Side-chain changes in an antibody Fv against 6-carboxy-5,6,7,8-tetrahydropterin synthase

The binder covered a patch of helices and loops, mixing charged and aromatic side chains, on a gammaproteobacterial 6-carboxy-5,6,7,8-tetrahydropterin synthase. All structures and binding effects here came from calculation, not experiment.

Target: MLDNNTFMIKVTIKHAFQAAVSLRNYDGPCAQLHGHTYKVSATFSAIKTTNDMVIDFYEAKKWIEETVKPLDYSHINTVKPFDRINPTSENICYWIYQTLQEKIPNSIAIQSVTLAENDTCHVTYEPDAKNQ

Starting Fv: VH: QVQLVQSGAEVKKPGSSVKVSCKASGYTFTDYFLNWVRQAPGQGLEWMGWIYPGTGRTYYNPKFKGRVTITADKSTSTAYMELSSLRSEDTAVYYCAREEPEYAFGYWGQGTTVTVSS VL: DIVMTQSPDSLAVSLGERATINCRSSQSLDHPFSDTYLEWYQQKPGQPPKLLIYKVSNRLSGVPDRFSGSGSGTDFTLTISSLQAEDVAVYYCFHERRGRFTFGGGTKVEIK

Predicted structure:
Amino acid sequence: MLDNNTFMIKVTIKHAFQAAVSLRNYDGPCAQLHGHTYKVSATFSAIKTTNDMVIDFYEAKKWIEETVKPLDYSHINTVKPFDRINPTSENICYWIYQTLQEKIPNSIAIQSVTLAENDTCHVTYEPDAKNQ
Amino acid sequence: QVQLVQSGAEVKKPGSSVKVSCKASGYTFTDYFLNWVRQAPGQGLEWMGWIYPGTGRTYYNPKFKGRVTITADKSTSTAYMELSSLRSEDTAVYYCAREEPEYAFGYWGQGTTVTVSS
Amino acid sequence: DIVMTQSPDSLAVSLGERATINCRSSQSLDHPFSDTYLEWYQQKPGQPPKLLIYKVSNRLSGVPDRFSGSGSGTDFTLTISSLQAEDVAVYYCFHERRGRFTFGGGTKVEIK
Repeated sequence: MLDNNTFMIKVTIKHAFQAAVSLRNYDGPCAQLHGHTYKVSATFSAIKTTNDMVIDFYEAKKWIEETVKPLDYSHINTVKPFDRINPTSENICYWIYQTLQEKIPNSIAIQSVTLAENDTCHVTYEPDAKNQ
Repeated sequence: QVQLVQSGAEVKKPGSSVKVSCKASGYTFTDYFLNWVRQAPGQGLEWMGWIYPGTGRTYYNPKFKGRVTITADKSTSTAYMELSSLRSEDTAVYYCAREEPEYAFGYWGQGTTVTVSS
Repeated sequence: DIVMTQSPDSLAVSLGERATINCRSSQSLDHPFSDTYLEWYQQKPGQPPKLLIYKVSNRLSGVPDRFSGSGSGTDFTLTISSLQAEDVAVYYCFHERRGRFTFGGGTKVEIK
């Protein structure tokens, strides 16, 4: 019987995209259409390494790029599902997680997704391990 | 008033194509997603895909991928759905429907009957 | 893809009695930060569908209050508290996830 592990190797891949957004039902400056350079960080772990790698960086970069492609250079309020769901950083971050989850192999787990709309503010989604 | 008026009934042979139109009025055509939904006789509703006329962006139900093309003409406020390589099981009523901010399909066209028979 | 399964396929209810229609999804429809986009449509013969309930439980303006929706997770219910003659129709549950739309198979409601 294996002991509980005291550490885990995690791999983080970063990517940026440009988008415009406005918040609905909001009484502040973010209700006006405004732009961000969004920075995404996705942290992965693997159940079993392949070729002594947790994840192939080339593949991981491709998954993240494909995930955010619909948001890049867009008005996010017109990109499904943000035509109805308020495009808060929380909702965009969760959407990125869900979309990325659909693209990755079963042997890879997403530990977290972080979305920063600027240098000082970010949101992190950490999925419950038992729901992966 | 928001209206979606569809083209008339079509009778088609297997292997051909059909193009159904949906003319929108009473709103800004480019600001709302427009969807196509079909219903075979005695069957349930089946979503086919959507278009955002403001950008021309589309998404198709994978069941129809490769056979369905959805387009929009901003100058006439008209959307089109073209289904190719028709089969008898494509016999159905085809609806266009406008999406709403808080829910999906608030306004529907009257439907277009497409009959595929030899 | 999420599969929406309705039960029963057909339901006969006496006028003034309660009709209950169930919808089950193959995966949870819960969202950690937002509403669940689960809807109910009514379709009468020869007509396009008509939205009744959105976001699980919200009645569209003009929908009688005898219609109510409830549920969470994978299990959702449309209830007609006192069936009227004009309620004879096929009812569909519906879900949107990530720009993909799915209808349930439908439940035909008839007067017993």

Residues are numbered sequentially along each chain, not by an antibody scheme. Each variant was compared with the parent sequence, the best design up to that point, which changed only when a variant surpassed it.

1. Heavy-chain Glu102→Gly with light-chain Ser34→Phe greatly reduced predicted binding. The glutamate had grazed target Arg84, and the serine target Ile85 and Asn91. The variant could not be docked reliably; a looser loop or a crowding ring might have been responsible.

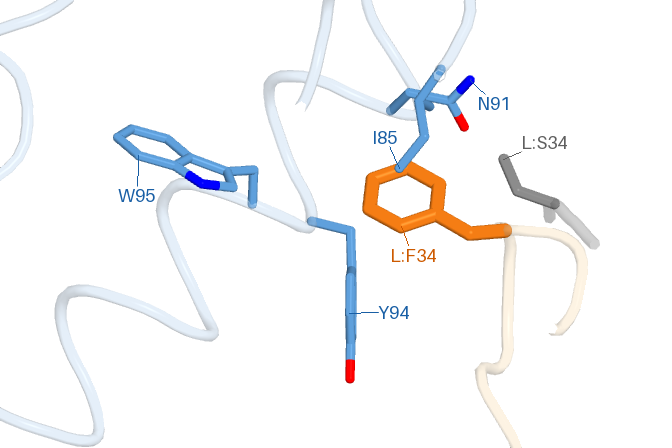
Light-chain Ser34→Phe near target Ile85, Asn91, Tyr94 and Trp95, with the old side chain gray, the new one orange and target residues blue. Only one of the repeated predictions is pictured each time, with dashes for its possible hydrogen bonds; the text follows the consensus of the predictions, so the two can differ.

2. Predicted binding fell sharply with heavy-chain Tyr103→Gly and light-chain Arg98→Lys. The tyrosine had only brushed target Arg84, whereas the arginine hydrogen-bonded to target Trp95, Gln98 and Thr99 and paired with target Glu102. No dependable complex emerged, and neither substitution could be blamed alone.

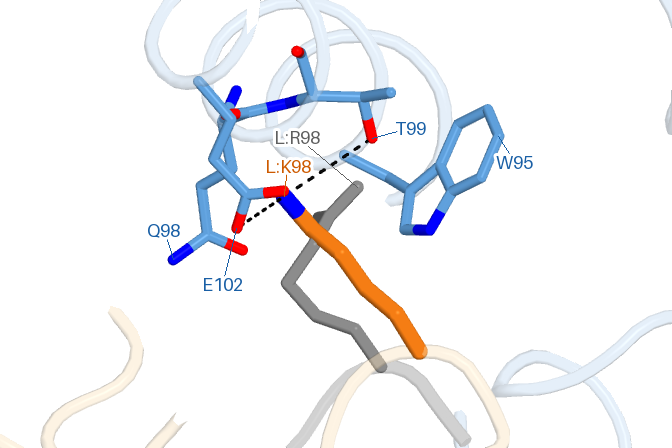
Light-chain Arg98→Lys with target Trp95, Gln98, Thr99 and Glu102.

3. Heavy-chain Phe33→Asn alone greatly reduced predicted binding. The ring had rested against target Thr78, Lys80 and Asp83, and without it the binder's placement became uncertain. A small polar amide probably could not replace that broad contact surface.

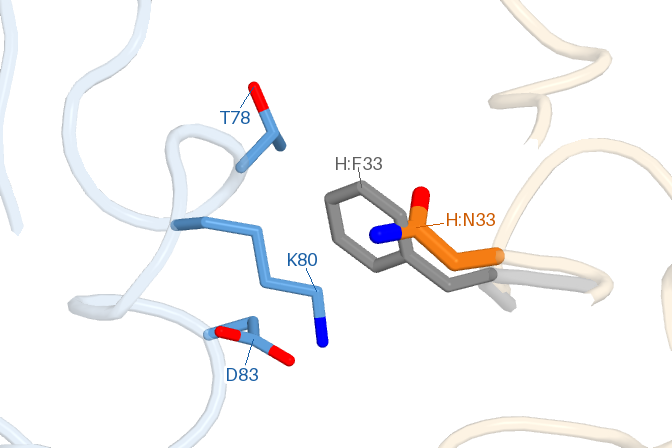
Heavy-chain Phe33→Asn, laid onto the parent's pose, with target Thr78, Lys80 and Asp83.

4. With light-chain Pro32→Leu and Gly99→Met, predicted binding was reduced. The proline had lain against target Tyr94 and the glycine just reached target Lys80. No trustworthy arrangement was found, perhaps because both residues had helped shape their loops.

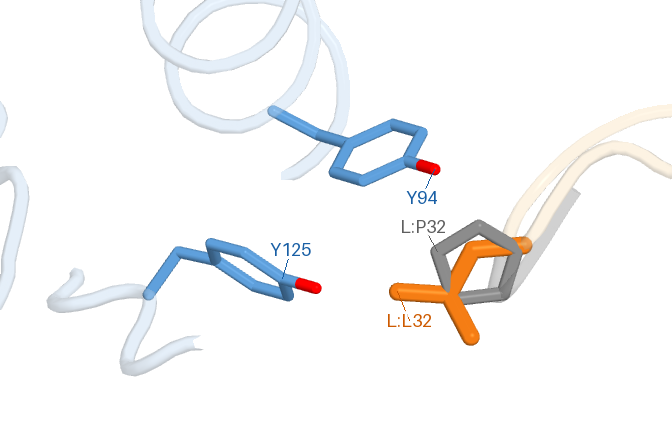
Light-chain Pro32→Leu with target Tyr94 and Tyr125.

5. Light-chain Arg100→Lys left predicted binding essentially unchanged. The arginine had only skimmed target Glu102, and the lysine made no lasting contact, so there was apparently little to lose.

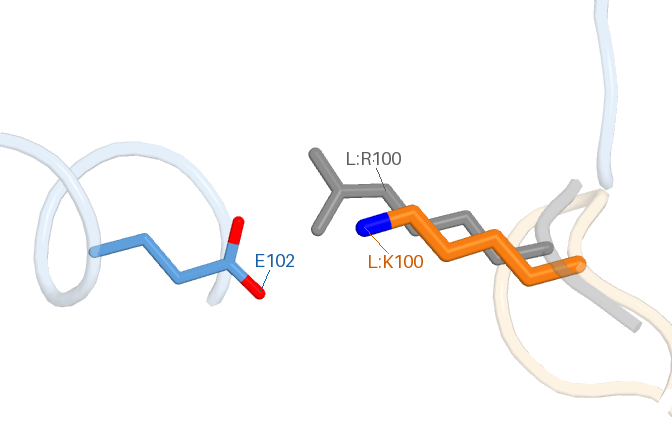
Light-chain Arg100→Lys near target Glu102.

6. Light-chain His31→Leu also left predicted binding about the same. The histidine had leaned on target Tyr94; leucine met target Ile85 instead, while light-chain Arg98 lost its packing against target Gln98. The new hydrophobic contact may have offset the losses.

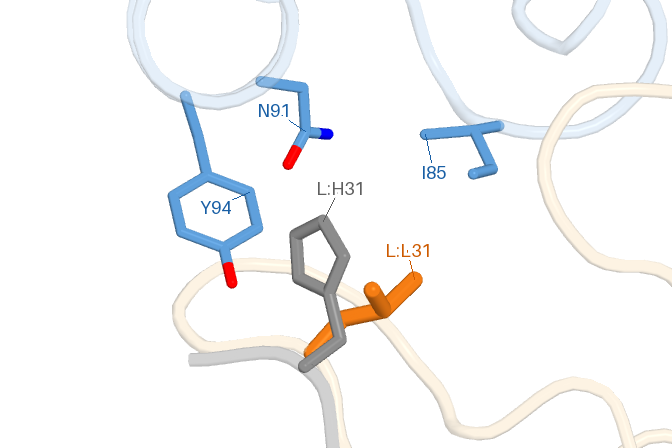
Light-chain His31→Leu with target Ile85, Asn91 and Tyr94.

7. Light-chain His31→Ile together with Tyr37→Val greatly reduced predicted binding. The old residues had covered target Tyr94, Arg84 and Ile85, and the variant had no reliable placement. Since position 31 had tolerated leucine, losing the ring at 37 seemed the likelier cause, though isoleucine's branching could also have mattered.

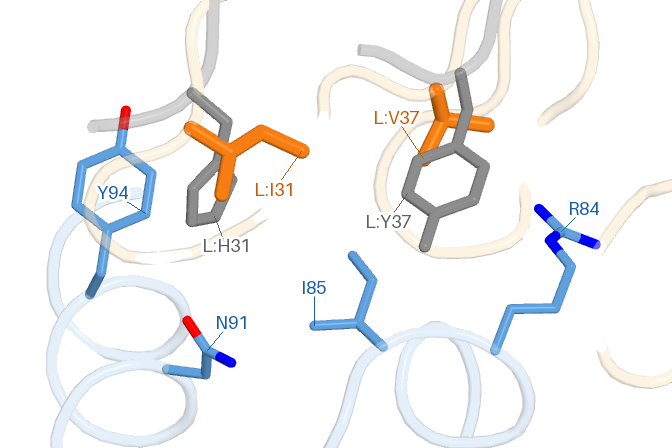
Light-chain His31→Ile and Tyr37→Val with target Arg84, Ile85, Asn91 and Tyr94.

8. Light-chain Arg97→Tyr improved predicted binding and entered the parent sequence. Like the arginine, the tyrosine grazed target Gln98; it also reached target Glu102, with which light-chain Arg100 now formed a salt bridge. The benefit was plausibly indirect: removing one of several clustered positive charges may have let Arg100 settle.

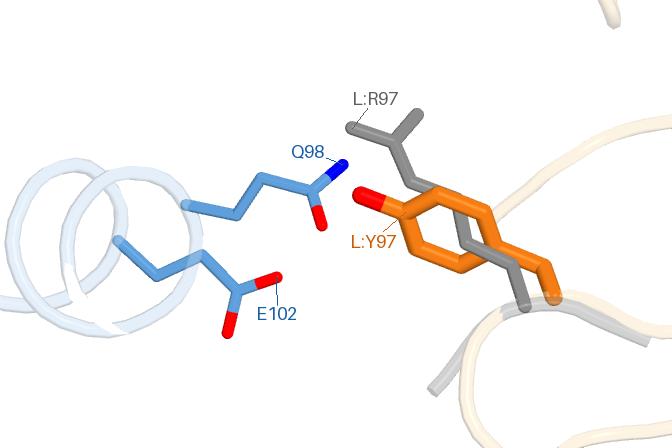
Light-chain Arg97→Tyr with target Gln98 and Glu102.

9. Light-chain Tyr37→Phe with Arg98→Leu improved predicted binding, and both were carried forward. Phenylalanine kept the contacts with target Arg84 and Ile85, so the hydroxyl appeared dispensable. Leucine still lay against target Gln98 but gave up the arginine's hydrogen bonds and salt bridge, and light-chain Phe33 lost contact with target Tyr125. These losses did not explain the gain, although burying fewer polar groups may have cost less desolvation.

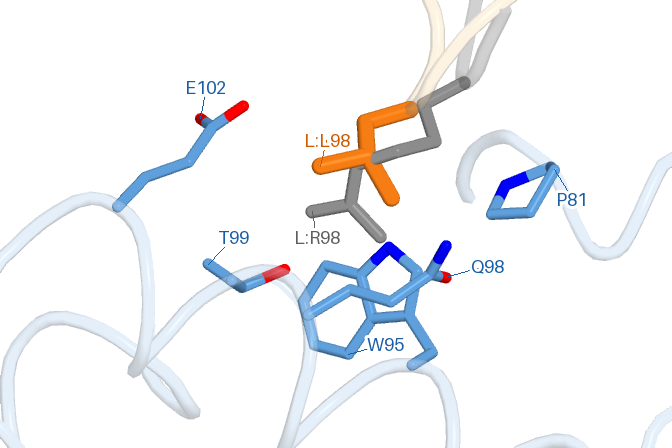
Light-chain Arg98→Leu with target Pro81, Trp95, Gln98, Thr99 and Glu102.

10. The reversal light-chain Phe37→Tyr, combined with light-chain Gly99→Trp, reduced predicted binding. Either ring at 37 covered target Arg84 and Ile85, and the tryptophan added contact with target Trp95 and Thr99. The restored hydroxyl or strain from replacing glycine may have outweighed that extra surface.

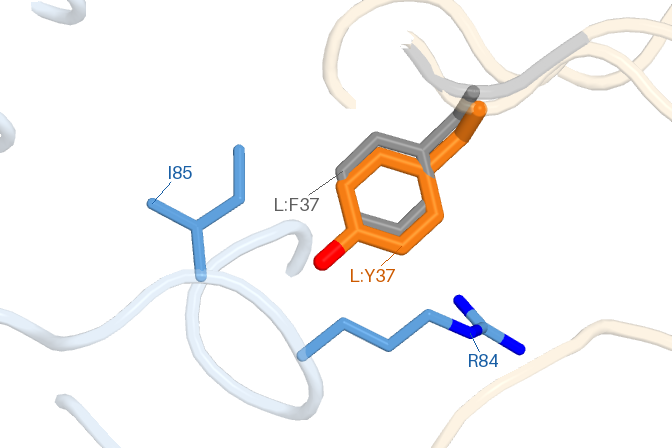
Light-chain Phe37→Tyr with target Arg84 and Ile85.

11. Predicted binding was greatly reduced by light-chain Tyr97→Lys and Arg100→Tyr. Lys97 took over the salt bridge to target Glu102, while Tyr100 made no persistent contact. Heavy-chain Arg57 gained a hydrogen bond to target Thr78, and the heavy-chain Glu100 backbone lost one to target Arg84. A charge pair with target Glu102 was evidently not sufficient.

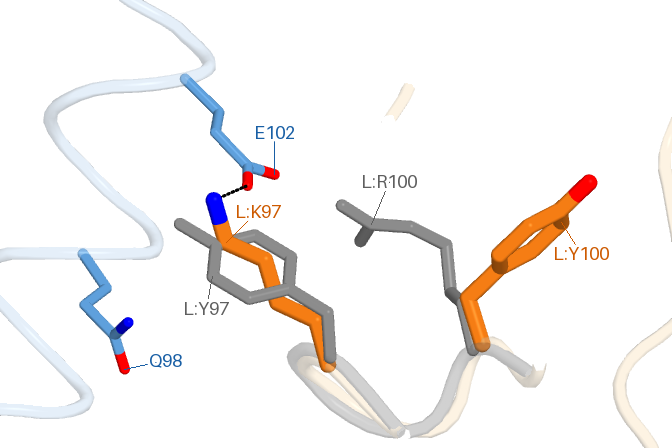
Light-chain Tyr97→Lys and Arg100→Tyr with target Gln98 and Glu102.

12. Heavy-chain Pro101→Tyr with light-chain Gly99→Leu greatly reduced predicted binding. The proline had brushed target Asp83 and Arg84; tyrosine pressed against target Arg24 and Arg84, while leucine, like glycine, hardly reached target Lys80. Target Arg84 exchanged its polar links to heavy-chain Glu99, Glu100 and Tyr103 for a salt bridge with light-chain Glu39. Distorted loops were a possible cause, but the contacts alone did not settle it.

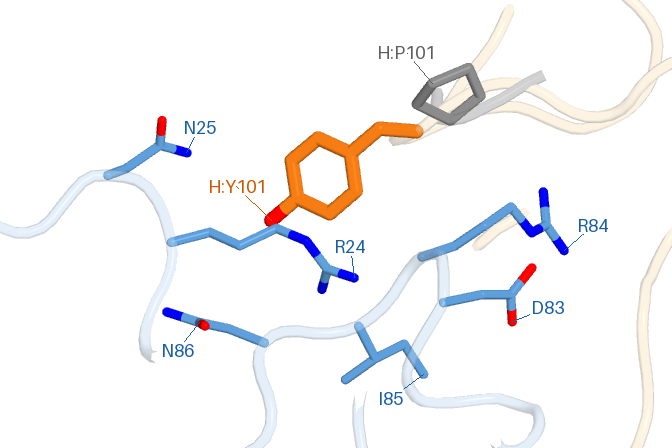
Heavy-chain Pro101→Tyr with target Arg24, Asn25, Asp83, Arg84, Ile85 and Asn86.

13. Heavy-chain Arg57→Lys left predicted binding nearly unchanged. Faint contacts with target Pro70, Thr78 and Val79 shrank to Pro70 alone, suggesting a peripheral position where either basic residue served.

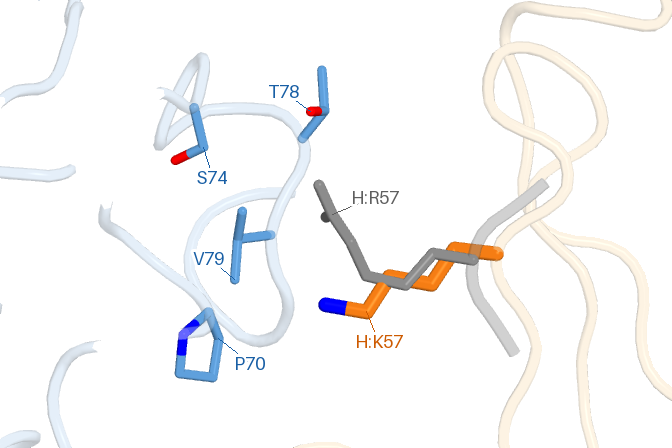
Heavy-chain Arg57→Lys with target Pro70, Ser74, Thr78 and Val79.

14. With heavy-chain Phe33→Tyr and light-chain Leu60→Phe, predicted binding was about unchanged. Tyrosine kept the ring against target Lys80 and Asp83 and added packing and a hydrogen bond at the target Thr78 main chain, while the heavy-chain Tyr103 backbone lost its bond to target Arg84. Light-chain position 60 stayed clear of the target. Unlike asparagine, a second aromatic residue seemed acceptable at heavy-chain 33.

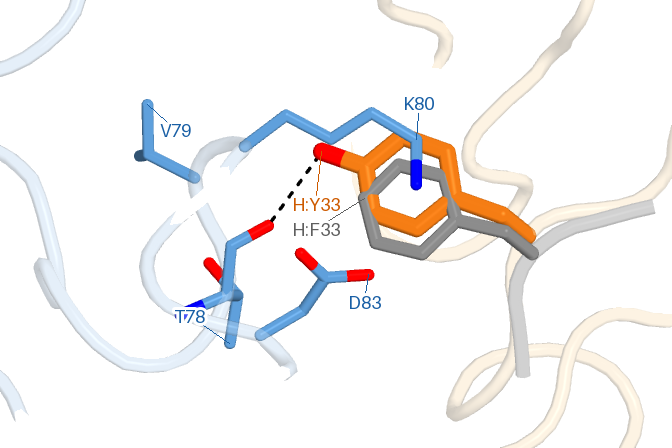
Heavy-chain Phe33→Tyr with target Thr78, Val79, Lys80 and Asp83.

15. Heavy-chain Arg57→His and light-chain Phe101→Ser reduced predicted binding. Both positions lost light contacts, the first with target Pro70, Thr78 and Val79, the second with target Lys80. Target Arg84 traded heavy-chain backbone hydrogen bonds for light-chain Glu39, and light-chain Leu98 reached target Glu102. Removing the phenylalanine may have weakened support for its loop, though it was not tested alone.

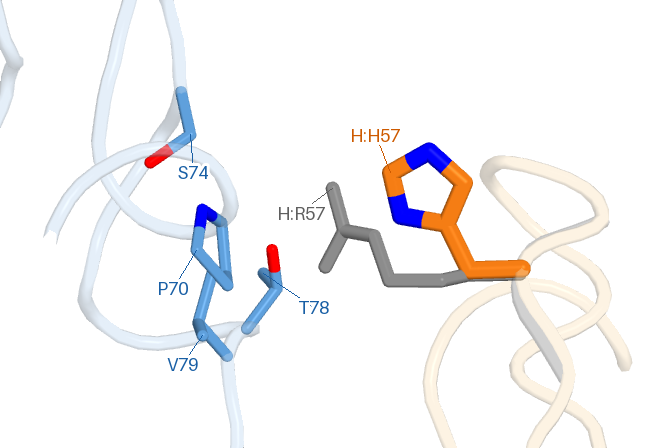
Heavy-chain Arg57→His with target Pro70, Ser74, Thr78 and Val79.

16. Heavy-chain Ala104→Pro with light-chain Phe33→Trp improved predicted binding, giving a new parent sequence. Proline sat firmly against target Arg84, which alanine had only grazed. Tryptophan kept the contacts with target Glu90 and Tyr94, reached target Tyr125 and hydrogen-bonded to target Asn91, as a phenyl ring could not. Heavy-chain Phe33 regained target Thr78. Target Arg84 again swapped its heavy-chain polar partners for light-chain Glu39, so that exchange was not harmful in itself. Either substitution could have supplied the gain.

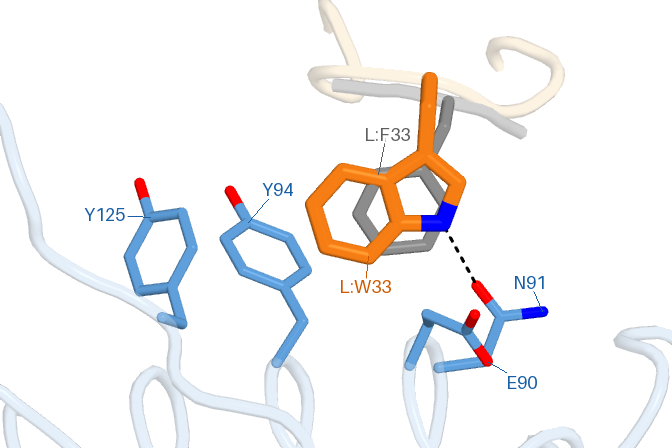
Light-chain Phe33→Trp with target Glu90, Asn91, Tyr94 and Tyr125.

17. Light-chain Leu98→Pro reduced predicted binding. Leucine had lain against target Gln98 and Glu102, whereas proline met target Pro81. Target Arg84 recovered its heavy-chain polar partners but lost heavy-chain Pro104 and light-chain Glu39, and light-chain Glu96 lost its salt bridge to target Lys80. Proline probably bent the loop away from the helix.

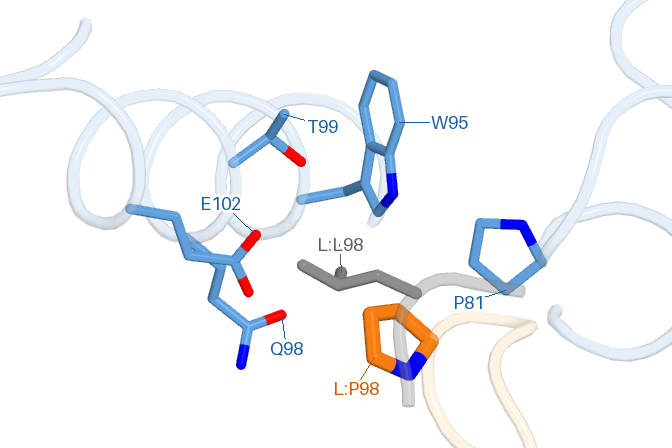
Light-chain Leu98→Pro with target Pro81, Trp95, Gln98, Thr99 and Glu102.

The best design was variant 16, carrying heavy-chain Ala104→Pro and light-chain Phe33→Trp, Tyr37→Phe, Arg97→Tyr and Arg98→Leu. Its predicted binding was greatly improved over the start, and its interface was modelled with confidence.

Final Fv: VH: QVQLVQSGAEVKKPGSSVKVSCKASGYTFTDYFLNWVRQAPGQGLEWMGWIYPGTGRTYYNPKFKGRVTITADKSTSTAYMELSSLRSEDTAVYYCAREEPEYPFGYWGQGTTVTVSS VL: DIVMTQSPDSLAVSLGERATINCRSSQSLDHPWSDTFLEWYQQKPGQPPKLLIYKVSNRLSGVPDRFSGSGSGTDFTLTISSLQAEDVAVYYCFHEYLGRFTFGGGTKVEIK

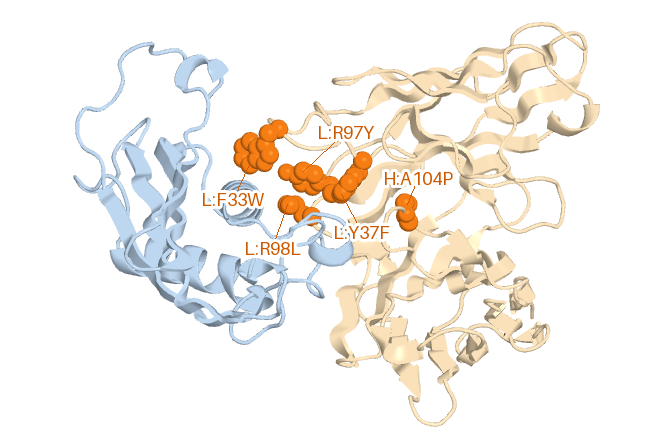
The final complex, with the target pale blue, the binder pale orange and side chains that differ from the start as orange spheres.

The predictions favored rings over the target's Thr78–Ile85 stretch: an aromatic residue at heavy-chain 33, supported by heavy-chain Trp50 and Tyr52, with light-chain Phe37 and heavy-chain Pro104 against target Arg84. Acidic partners for target Lys80 and Arg84 came from heavy-chain Glu99 and light-chain Glu39 and Glu96. Along the target helix, the favored design placed light-chain Trp33 by target Asn91 and Tyr94, neutral light-chain Tyr97 and Leu98 by target Gln98, and light-chain Arg100 opposite target Glu102.

The predictions disfavored a small polar residue at heavy-chain 33 and proline at light-chain 98. Less certainly, because the substitutions came in pairs, they argued against removing rings at light-chain 37 and 101 or heavy-chain 103, and against replacing light-chain Gly99, light-chain Pro32 or heavy-chain Pro101. An added hydrogen bond or larger contact surface did not by itself improve predicted binding.